Designing a nanobody against a DUF2913 family protein from Providencia

The target, a Providencia DUF2913 family protein or possibly one domain of it: MTSKLKSRLEYLWRSCCCDIASQSDLFRLTYATELLKDLGWDSVVLSDDRWQKMIAKKPRVTATPTFYVTASALTTGFSDDGKQIDSVEFWVLGDKAQFSEVIKQHHLQGEFDDSLPRYHLLPL

The starting binder, a nanobody (VHH): QLQLVESGGGLVQAGGSLRLSCTASGSYYNIGWFRQGPGKEREFVAYILVDSGSTYYADSVKGRFTISRDNAKNTLYLQMNSLKSEDTAVYYCAARLEDQPSFRVWGKGTRVTVSS

Backbone model:
Amino acid sequence: MTSKLKSRLEYLWRSCCCDIASQSDLFRLTYATELLKDLGWDSVVLSDDRWQKMIAKKPRVTATPTFYVTASALTTGFSDDGKQIDSVEFWVLGDKAQFSEVIKQHHLQGEFDDSLPRYHLLPL
Amino acid sequence: QLQLVESGGGLVQAGGSLRLSCTASGSYYNIGWFRQGPGKEREFVAYILVDSGSTYYADSVKGRFTISRDNAKNTLYLQMNSLKSEDTAVYYCAARLEDQPSFRVWGKGTRVTVSS
């Protein structure tokens, strides 16, 4: 089981480990994204450059539902102890209702754009 | 150190029922069932979020399988009804730890064989 998201989460998790905030927003997000992967989603962590290229092409949904996020959004969206301090954008190609429901059940909040498959994970 | 022990597997005829159990030795964040059929990759079956009680099922088992917990016994159940030959697999209990969201602890598995 090797993925870019796993490697990025392990990096971020080590940065926040040993903190008293064991049920931090970043941990909740990690539990949520791991459940989405169990449900059949692919996860992709992109550089800012690859993110801009991806959204410019307006990719279509493929056979495998996929969500995208940038490494920089994960780094800047959360404090060192894992509290969410800024919004984090996801590009979501798949069942939007399932994506939203899983996030909500992990005590996080966010909303989709009206017309784009862009999800804004919002600070509480 | 969390340990998970499954039981309740066996041989059953198609259309029959079985209930699997998984006893946990400690606490966890969430827990579920996975299975691996002959020659297949391990796949998700069912999941329960401890906090909210929300449940999730693979499409192939929806309406036939029910996941539940008994908190007093720290035991997870999978009620399997209307069993089909494609449900033949080793069933595994698996849990995510409270302080390590990227890690999953697995049980040894319990074998279910559905004969036609």

The site is mostly helical. Target residues Phe27, Tyr31, Leu35 and Leu39 offer aromatic and aliphatic surface beside the acidic Glu34 and Asp38. Another stretch of the target supplies Glu101, Val102, Gln105 and His106, and its loops add Gln23 and His107. Residues are numbered sequentially along each chain, without an antibody numbering scheme.

All structures and binding changes here are a computational model's predictions, not experimental observations. Each mutant is made from and compared with the reference, the best design so far, which at first is the starting binder. Edits always refer to binder residues.

1. What do P101Y and R104H do together? Binder Pro101 rests against target Phe27, Thr30 and Tyr31, and Arg104 forms a salt bridge with target Asp38. Prediction: The mutant ranks far worse, and the model cannot place it reliably. Tyrosine may be too bulky for the proline's place, and the shorter, mostly neutral histidine is unlikely to keep the salt bridge. Either edit could be responsible.

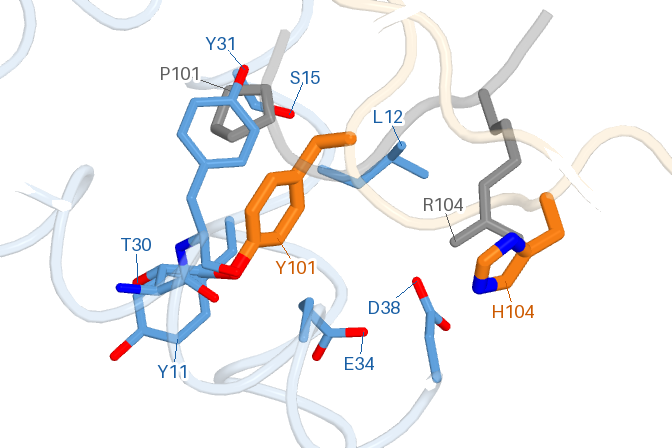
P101Y and R104H with target Tyr31, Glu34 and Asp38; close-ups show old side chains in gray, new ones in orange and target residues in blue. These views use one predicted model apiece and draw its polar contacts as dashes; the text goes by what most predictions agree on, which may be fewer bonds.

2. How does the binder respond to L49Y with E98P? Leu49 lies against target His106, while the backbone of Glu98 hydrogen-bonds to target Gln23 and Tyr31. Prediction: Binding is expected to be much weaker. No trustworthy arrangement of the complex emerges. Proline removes a backbone NH and restricts the loop, and tyrosine could crowd target His106, but these possibilities cannot be separated.

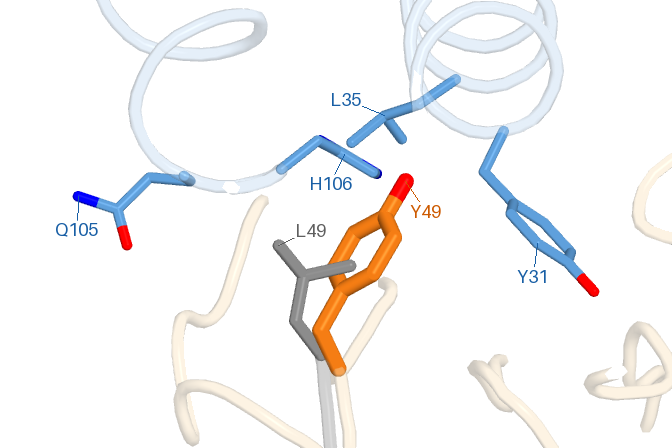
L49Y laid onto the reference pose, with target Tyr31, Leu35, Gln105 and His106.

3. What follows from D51T and D99M? Asp51 hydrogen-bonds to target His107, and Asp99 only grazes target Phe27 and Tyr31. Prediction: This is a large predicted loss. The binder docks differently, with Thr51 in faint contact with target Asp113 and Asp114, and Met99 against target Gln52. Losing the histidine's partner, adding a hydrophobic side chain to the loop, or both may disfavor the original placement.

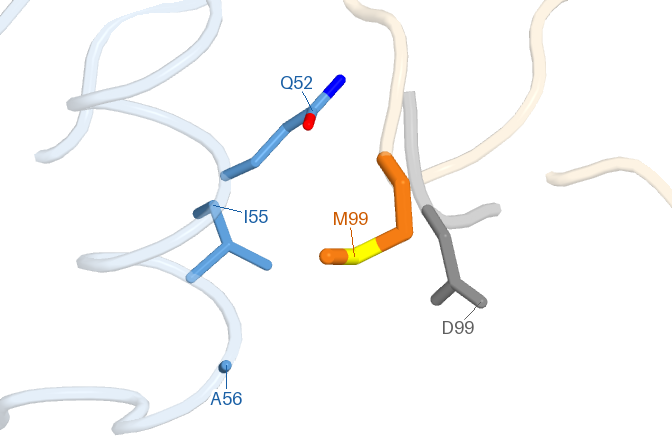
D99M with target Gln52, Ile55 and Ala56, the old binder laid onto the new pose.

4. What does R96N do? Arg96 lies along target Tyr31 and Glu34 and forms a salt bridge with the latter. Prediction: The mutant is predicted to bind far more weakly and has no well-defined position on the target. This single edit isolates the importance of Arg96. Asparagine probably lacks both the reach to cover the target's ring and the charge to pair with its acid.

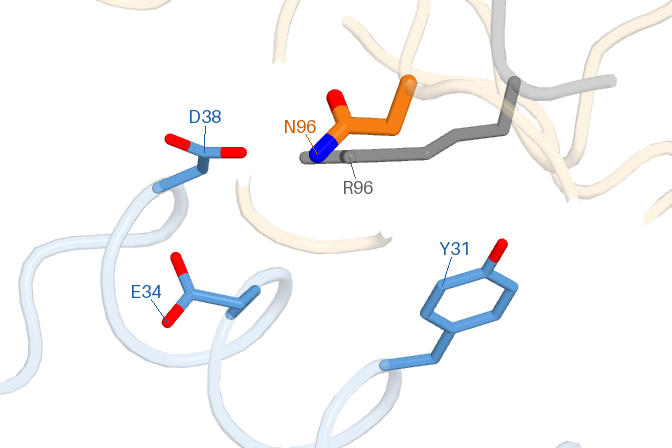
R96N beside target Tyr31, Glu34 and Asp38.

5. What happens with D99G and F103E? Asp99 brushes target Phe27 and Tyr31, and Phe103 has no consistent target contact. Prediction: The mutant ranks better and becomes the reference, carrying both edits forward. The Gly99 backbone hydrogen-bonds to target Tyr31, while the Glu98 backbone stops doing so. Binder Ser102 gains packing and a backbone hydrogen bond with target Lys6, Leu49 meets target Gln105, and Tyr29 leaves target Gln23. Glycine's flexibility may let the loop settle, whereas Glu103 sits near the like-charged target Glu10, but neither edit can be credited alone.

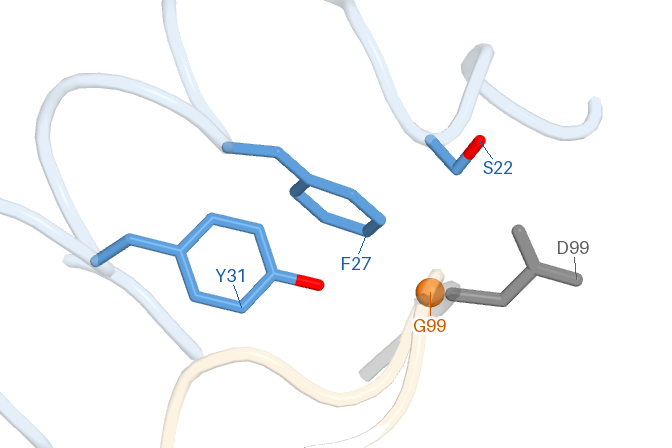
D99G beside target Ser22, Phe27 and Tyr31.

6. How does Y29L fare? Binder Tyr29 leans on target Tyr31 and His106. Prediction: Modelled binding is about the same, and the reference stays. Leu29 contacts target Cys18, Asp19, Ile20, Gln23 and Tyr31, and Gly99 adds a backbone hydrogen bond to target Gln23. Meanwhile binder Pro101 loses its contact with target Trp13, and Ser102 lets go of target Lys6. The gains and losses appear to cancel.

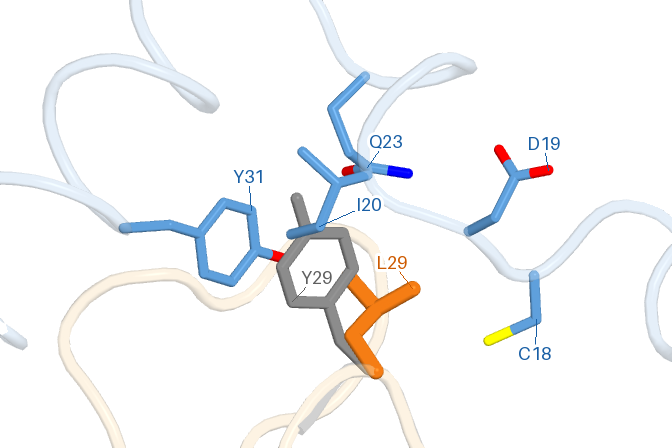
Y29L with target Cys18, Ile20, Gln23 and Tyr31, the old binder laid onto the new pose.

7. What comes of pairing R96Y with S102V? Arg96 contacts target Tyr31 and pairs with target Glu34, while Ser102 touches and hydrogen-bonds to target Lys6 and Glu10. Prediction: The pair is predicted to impair binding severely, leaving no dependable model of the complex. As with R96N, loss of the positive charge is a plausible cause, though valine's lack of a hydroxyl could contribute.

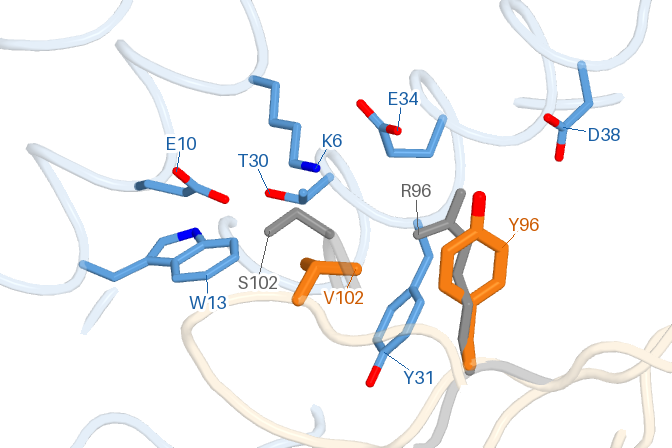
R96Y and S102V laid onto the reference pose, with target Lys6, Glu10, Tyr31 and Glu34.

8. What is the effect of Y47T? Binder Tyr47 sits against target Leu35. Prediction: The mutant is predicted to bind more tightly and becomes the reference, so Y47T joins D99G and F103E. Thr47 still touches target Leu35, and the contacts do not explain the gain. One possibility is that a compact side chain fits more easily against this helix.

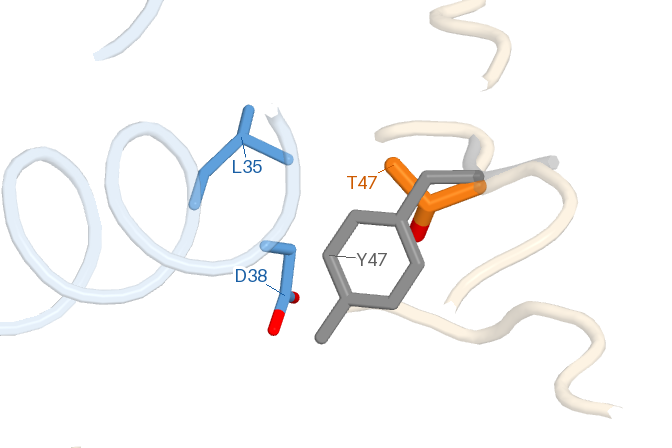
Y47T beside target Leu35 and Asp38.

9. How does the binder respond to Y56F? Tyr56 nestles among target Leu35, Leu39, Glu101 and Val102, and hydrogen-bonds to that glutamate. Prediction: The mutant ranks about level with the reference and is not kept. Phe56 gives up the hydrogen bond, retains the packing and also reaches target Gln105. This suggests that the ring matters more than its hydroxyl on this largely hydrophobic patch.

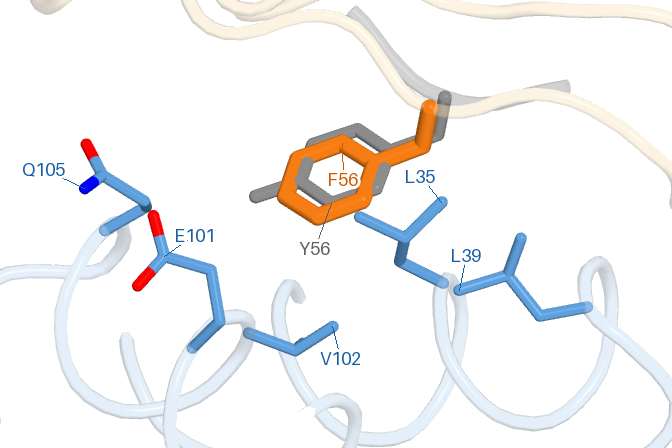
Y56F among target Leu35, Leu39, Glu101, Val102 and Gln105.

10. What does Q100R do? Binder Gln100 makes only glancing contact with target Tyr31. Prediction: Computed binding is essentially unchanged, so Gln100 stays. Arg100 is just as marginal to target Tyr31, and binder Glu103 is no longer close to target Glu10. The new positive charge finds no acidic partner on the target, which may be why it adds nothing.

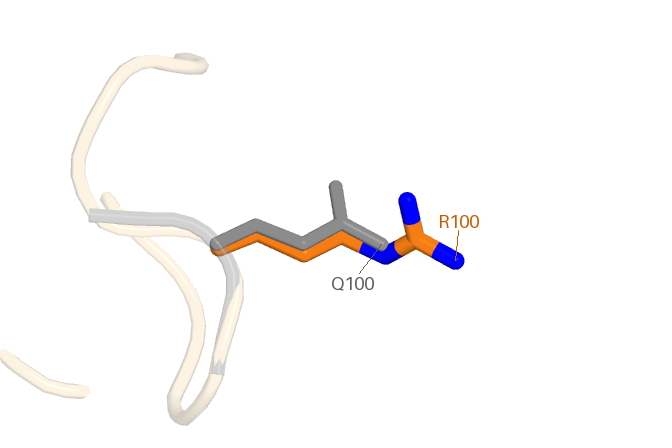
Q100R, with no target residue near enough to be drawn.

11. What follows from S54N? Binder Ser54 touches target Gln105 and hydrogen-bonds to it. Prediction: There is no clear predicted gain or loss, and the reference stands. Asn54 remains against target Gln105 but directs its hydrogen bond to target Glu101. One polar contact seems to replace another of similar worth.

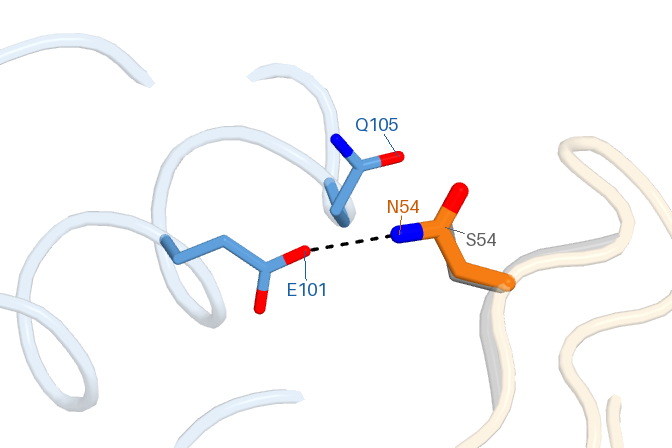
S54N beside target Glu101 and Gln105.

12. What happens with S54D? In the reference, Ser54 still contacts and hydrogen-bonds to target Gln105. Prediction: The mutant is predicted to bind more weakly and is dropped. Asp54 preserves those interactions but puts a negative charge near target Glu101. Because the similarly sized, neutral asparagine is tolerated, repulsion is a likelier cause than bulk.

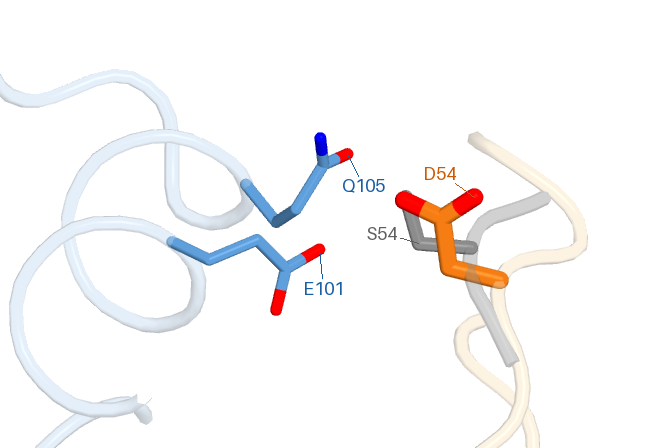
S54D beside target Glu101 and Gln105.

13. How does E98T fare? Binder Glu98 hydrogen-bonds to target Gln23. Prediction: The ranking hardly moves, and Glu98 is retained. Thr98 loses that bond and only skims target Ser22 and Tyr31. The bond to the target loop probably contributes little, as is common when water can satisfy the same polar groups.

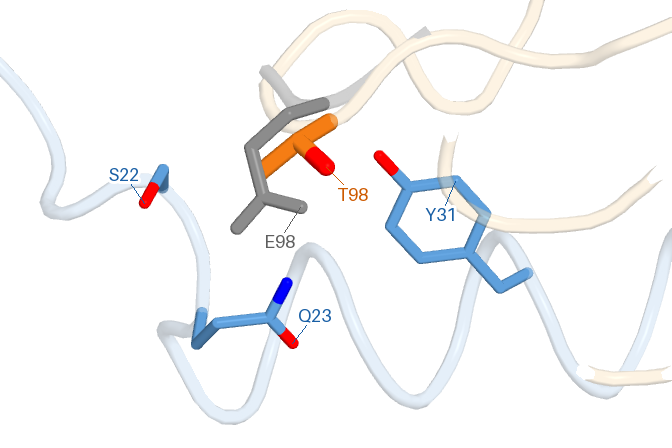
E98T beside target Ser22, Gln23 and Tyr31.

14. What is the effect of S102D? Ser102 lies against target Lys6 and Glu10, hydrogen-bonding to the glutamate and, through the backbone, to the lysine. Prediction: Expected binding is much the same, and the edit is not carried forward. Asp102 keeps the interactions with target Lys6 and touches target Trp13. It also sits near the like-charged target Glu10, while binder Glu103 no longer does, so one repulsion may simply replace another.

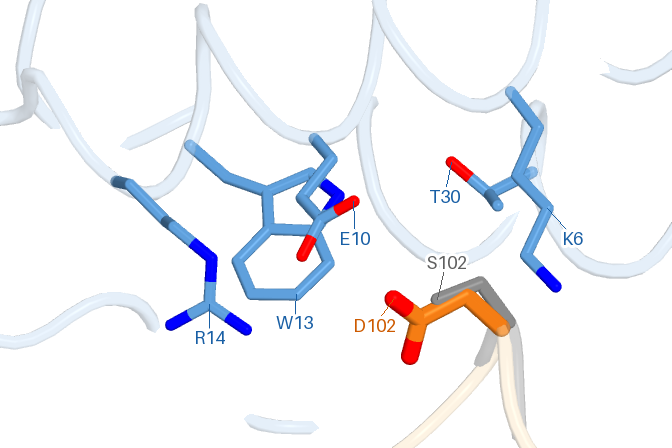
S102D beside target Lys6, Glu10 and Trp13.

15. What do Y29K and Y56A do together? Tyr29 contacts target Tyr31 and His106, while Tyr56 covers target Leu35, Leu39, Glu101 and Val102 and hydrogen-bonds to the glutamate. Prediction: The mutant ranks far worse and cannot be placed with any certainty. Alanine removes the ring that Y56F preserves, probably leaving the hydrophobic patch uncovered. However, lysine at position 29 introduces a charge that Y29L does not test, so the cause remains open.

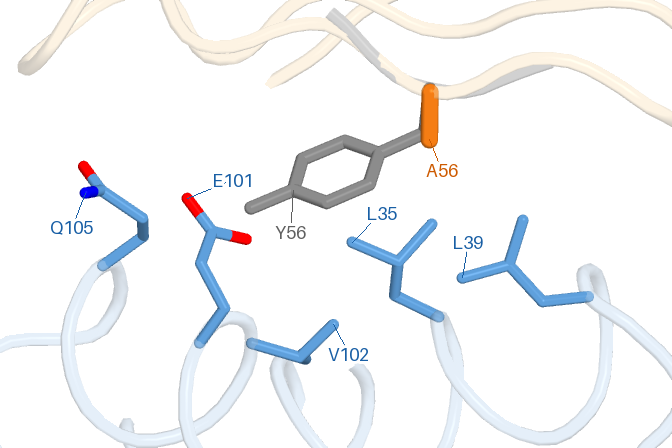
Y56A laid onto the reference pose, with target Leu35, Leu39, Glu101 and Val102.

16. What comes of Y29F with L97F? Tyr29 rests on target Tyr31 and His106, and Leu97 makes a backbone hydrogen bond to target Tyr31. Prediction: The predicted loss is large, and the binder shifts. Phe97 merely brushes target Gln23, while Phe29 keeps its packing and adds target His107 and a backbone hydrogen bond to target Gln105. Despite new contacts from binder Asn30, Leu49 and Val50, binder Leu49, Asp51 and Ser52 lose their hold on target His106, His107 and Gln105, respectively. Since position 29 tolerates leucine, the larger side chain at 97 is the likelier cause.

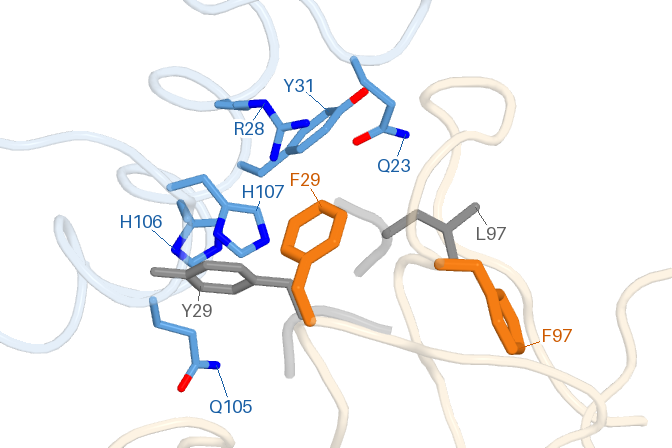
Y29F and L97F with target Gln23, Tyr31, His106 and His107, the old binder laid onto the new pose.

17. What does S102R do? Ser102 has packing and hydrogen bonds with target Lys6 and Glu10. Prediction: The mutant ranks about the same, leaving the reference in place. Arg102 turns to target Thr30 and forms a salt bridge with target Glu34, but approaches the positive target Lys37. Binder Pro101 loses target Trp13, and Glu103 is no longer near target Glu10. The new bridge seems to be offset by repulsion and surrendered contacts.

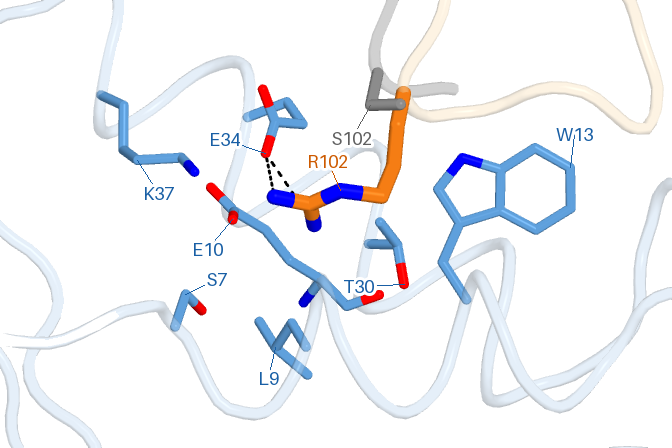
S102R with target Glu10, Trp13, Thr30, Glu34 and Lys37.

18. How does the binder respond to L97F with Q100I? The Leu97 backbone hydrogen-bonds to target Tyr31, which Gln100 scarcely reaches. Prediction: Modelled binding is far weaker. The binder shifts much as in mutant 16, with Phe97 losing the bond and grazing target Gln23. Ile100 gains a backbone hydrogen bond to that glutamine, but binder Tyr29, Leu49 and Asp51 part from target Tyr31, His106 and His107, respectively. The recurring shift points toward the shared L97F, although that edit is not isolated.

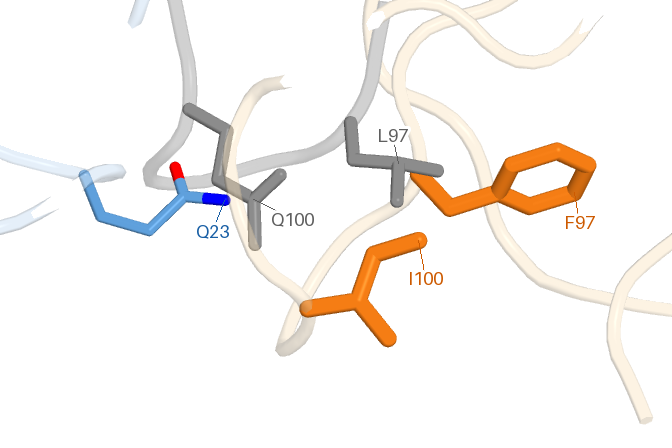
L97F and Q100I with target Gln23, the old binder laid onto the new pose.

19. What happens with S52T? Binder Ser52 hydrogen-bonds to target Gln105. Prediction: Computed binding holds roughly steady, and Ser52 stays. Thr52 makes the same bond, which suggests that the hydroxyl does the work and the added methyl group is simply accommodated.

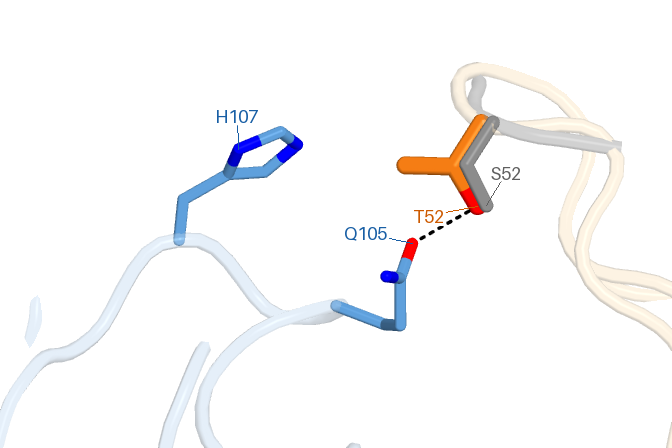
S52T beside target Gln105 and His107.

The best design overall is mutant 8, which carries Y47T, D99G and F103E. It ranks far better than the starting binder, and its interface is modelled with confidence.

Its sequence: QLQLVESGGGLVQAGGSLRLSCTASGSYYNIGWFRQGPGKEREFVATILVDSGSTYYADSVKGRFTISRDNAKNTLYLQMNSLKSEDTAVYYCAARLEGQPSERVWGKGTRVTVSS

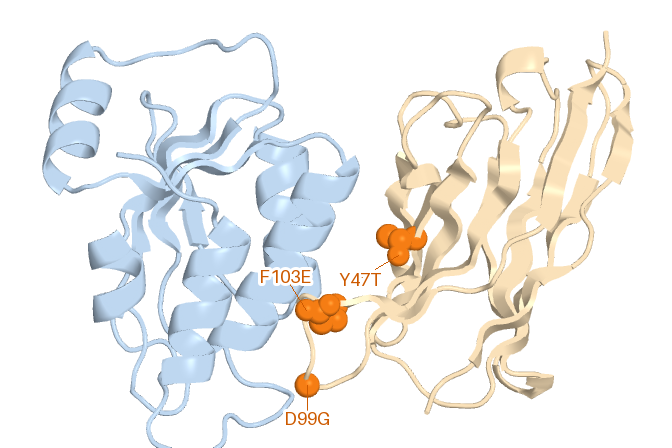
The whole final complex, with the target in pale blue, the binder in pale orange and side chains that differ from the start as orange spheres.

What does this target want from a binder? The predictions favor long, positive side chains facing its acidic helix. The clearest case is binder Arg96, which pairs with target Glu34 and lies on target Tyr31. They also favor keeping Arg104 opposite target Asp38, Pro101 against target Phe27 and Tyr31, and Leu49 and Asp51 at target His106 and His107, although the evidence for these comes from paired edits. At binder position 56, either tyrosine or phenylalanine suits the patch formed by target Leu35, Leu39 and Val102.

The predicted gains come from threonine at binder position 47, beside target Leu35, and from glycine at 99 together with glutamate at 103. Small, neutral polar side chains suit binder positions 52 and 54, next to target Gln105. There is some freedom elsewhere in the binder, where leucine at 29, threonine at 98, arginine at 100, and aspartate or arginine at 102 each leave predicted binding about level.

The predictions argue against replacing binder Arg96 and against an acid at position 54 near target Glu101. With less certainty, they also disfavor phenylalanine at binder position 97, proline at 98 and removal of the ring at 56. A new contact tends to bring no predicted benefit when it displaces existing ones or brings like charges together.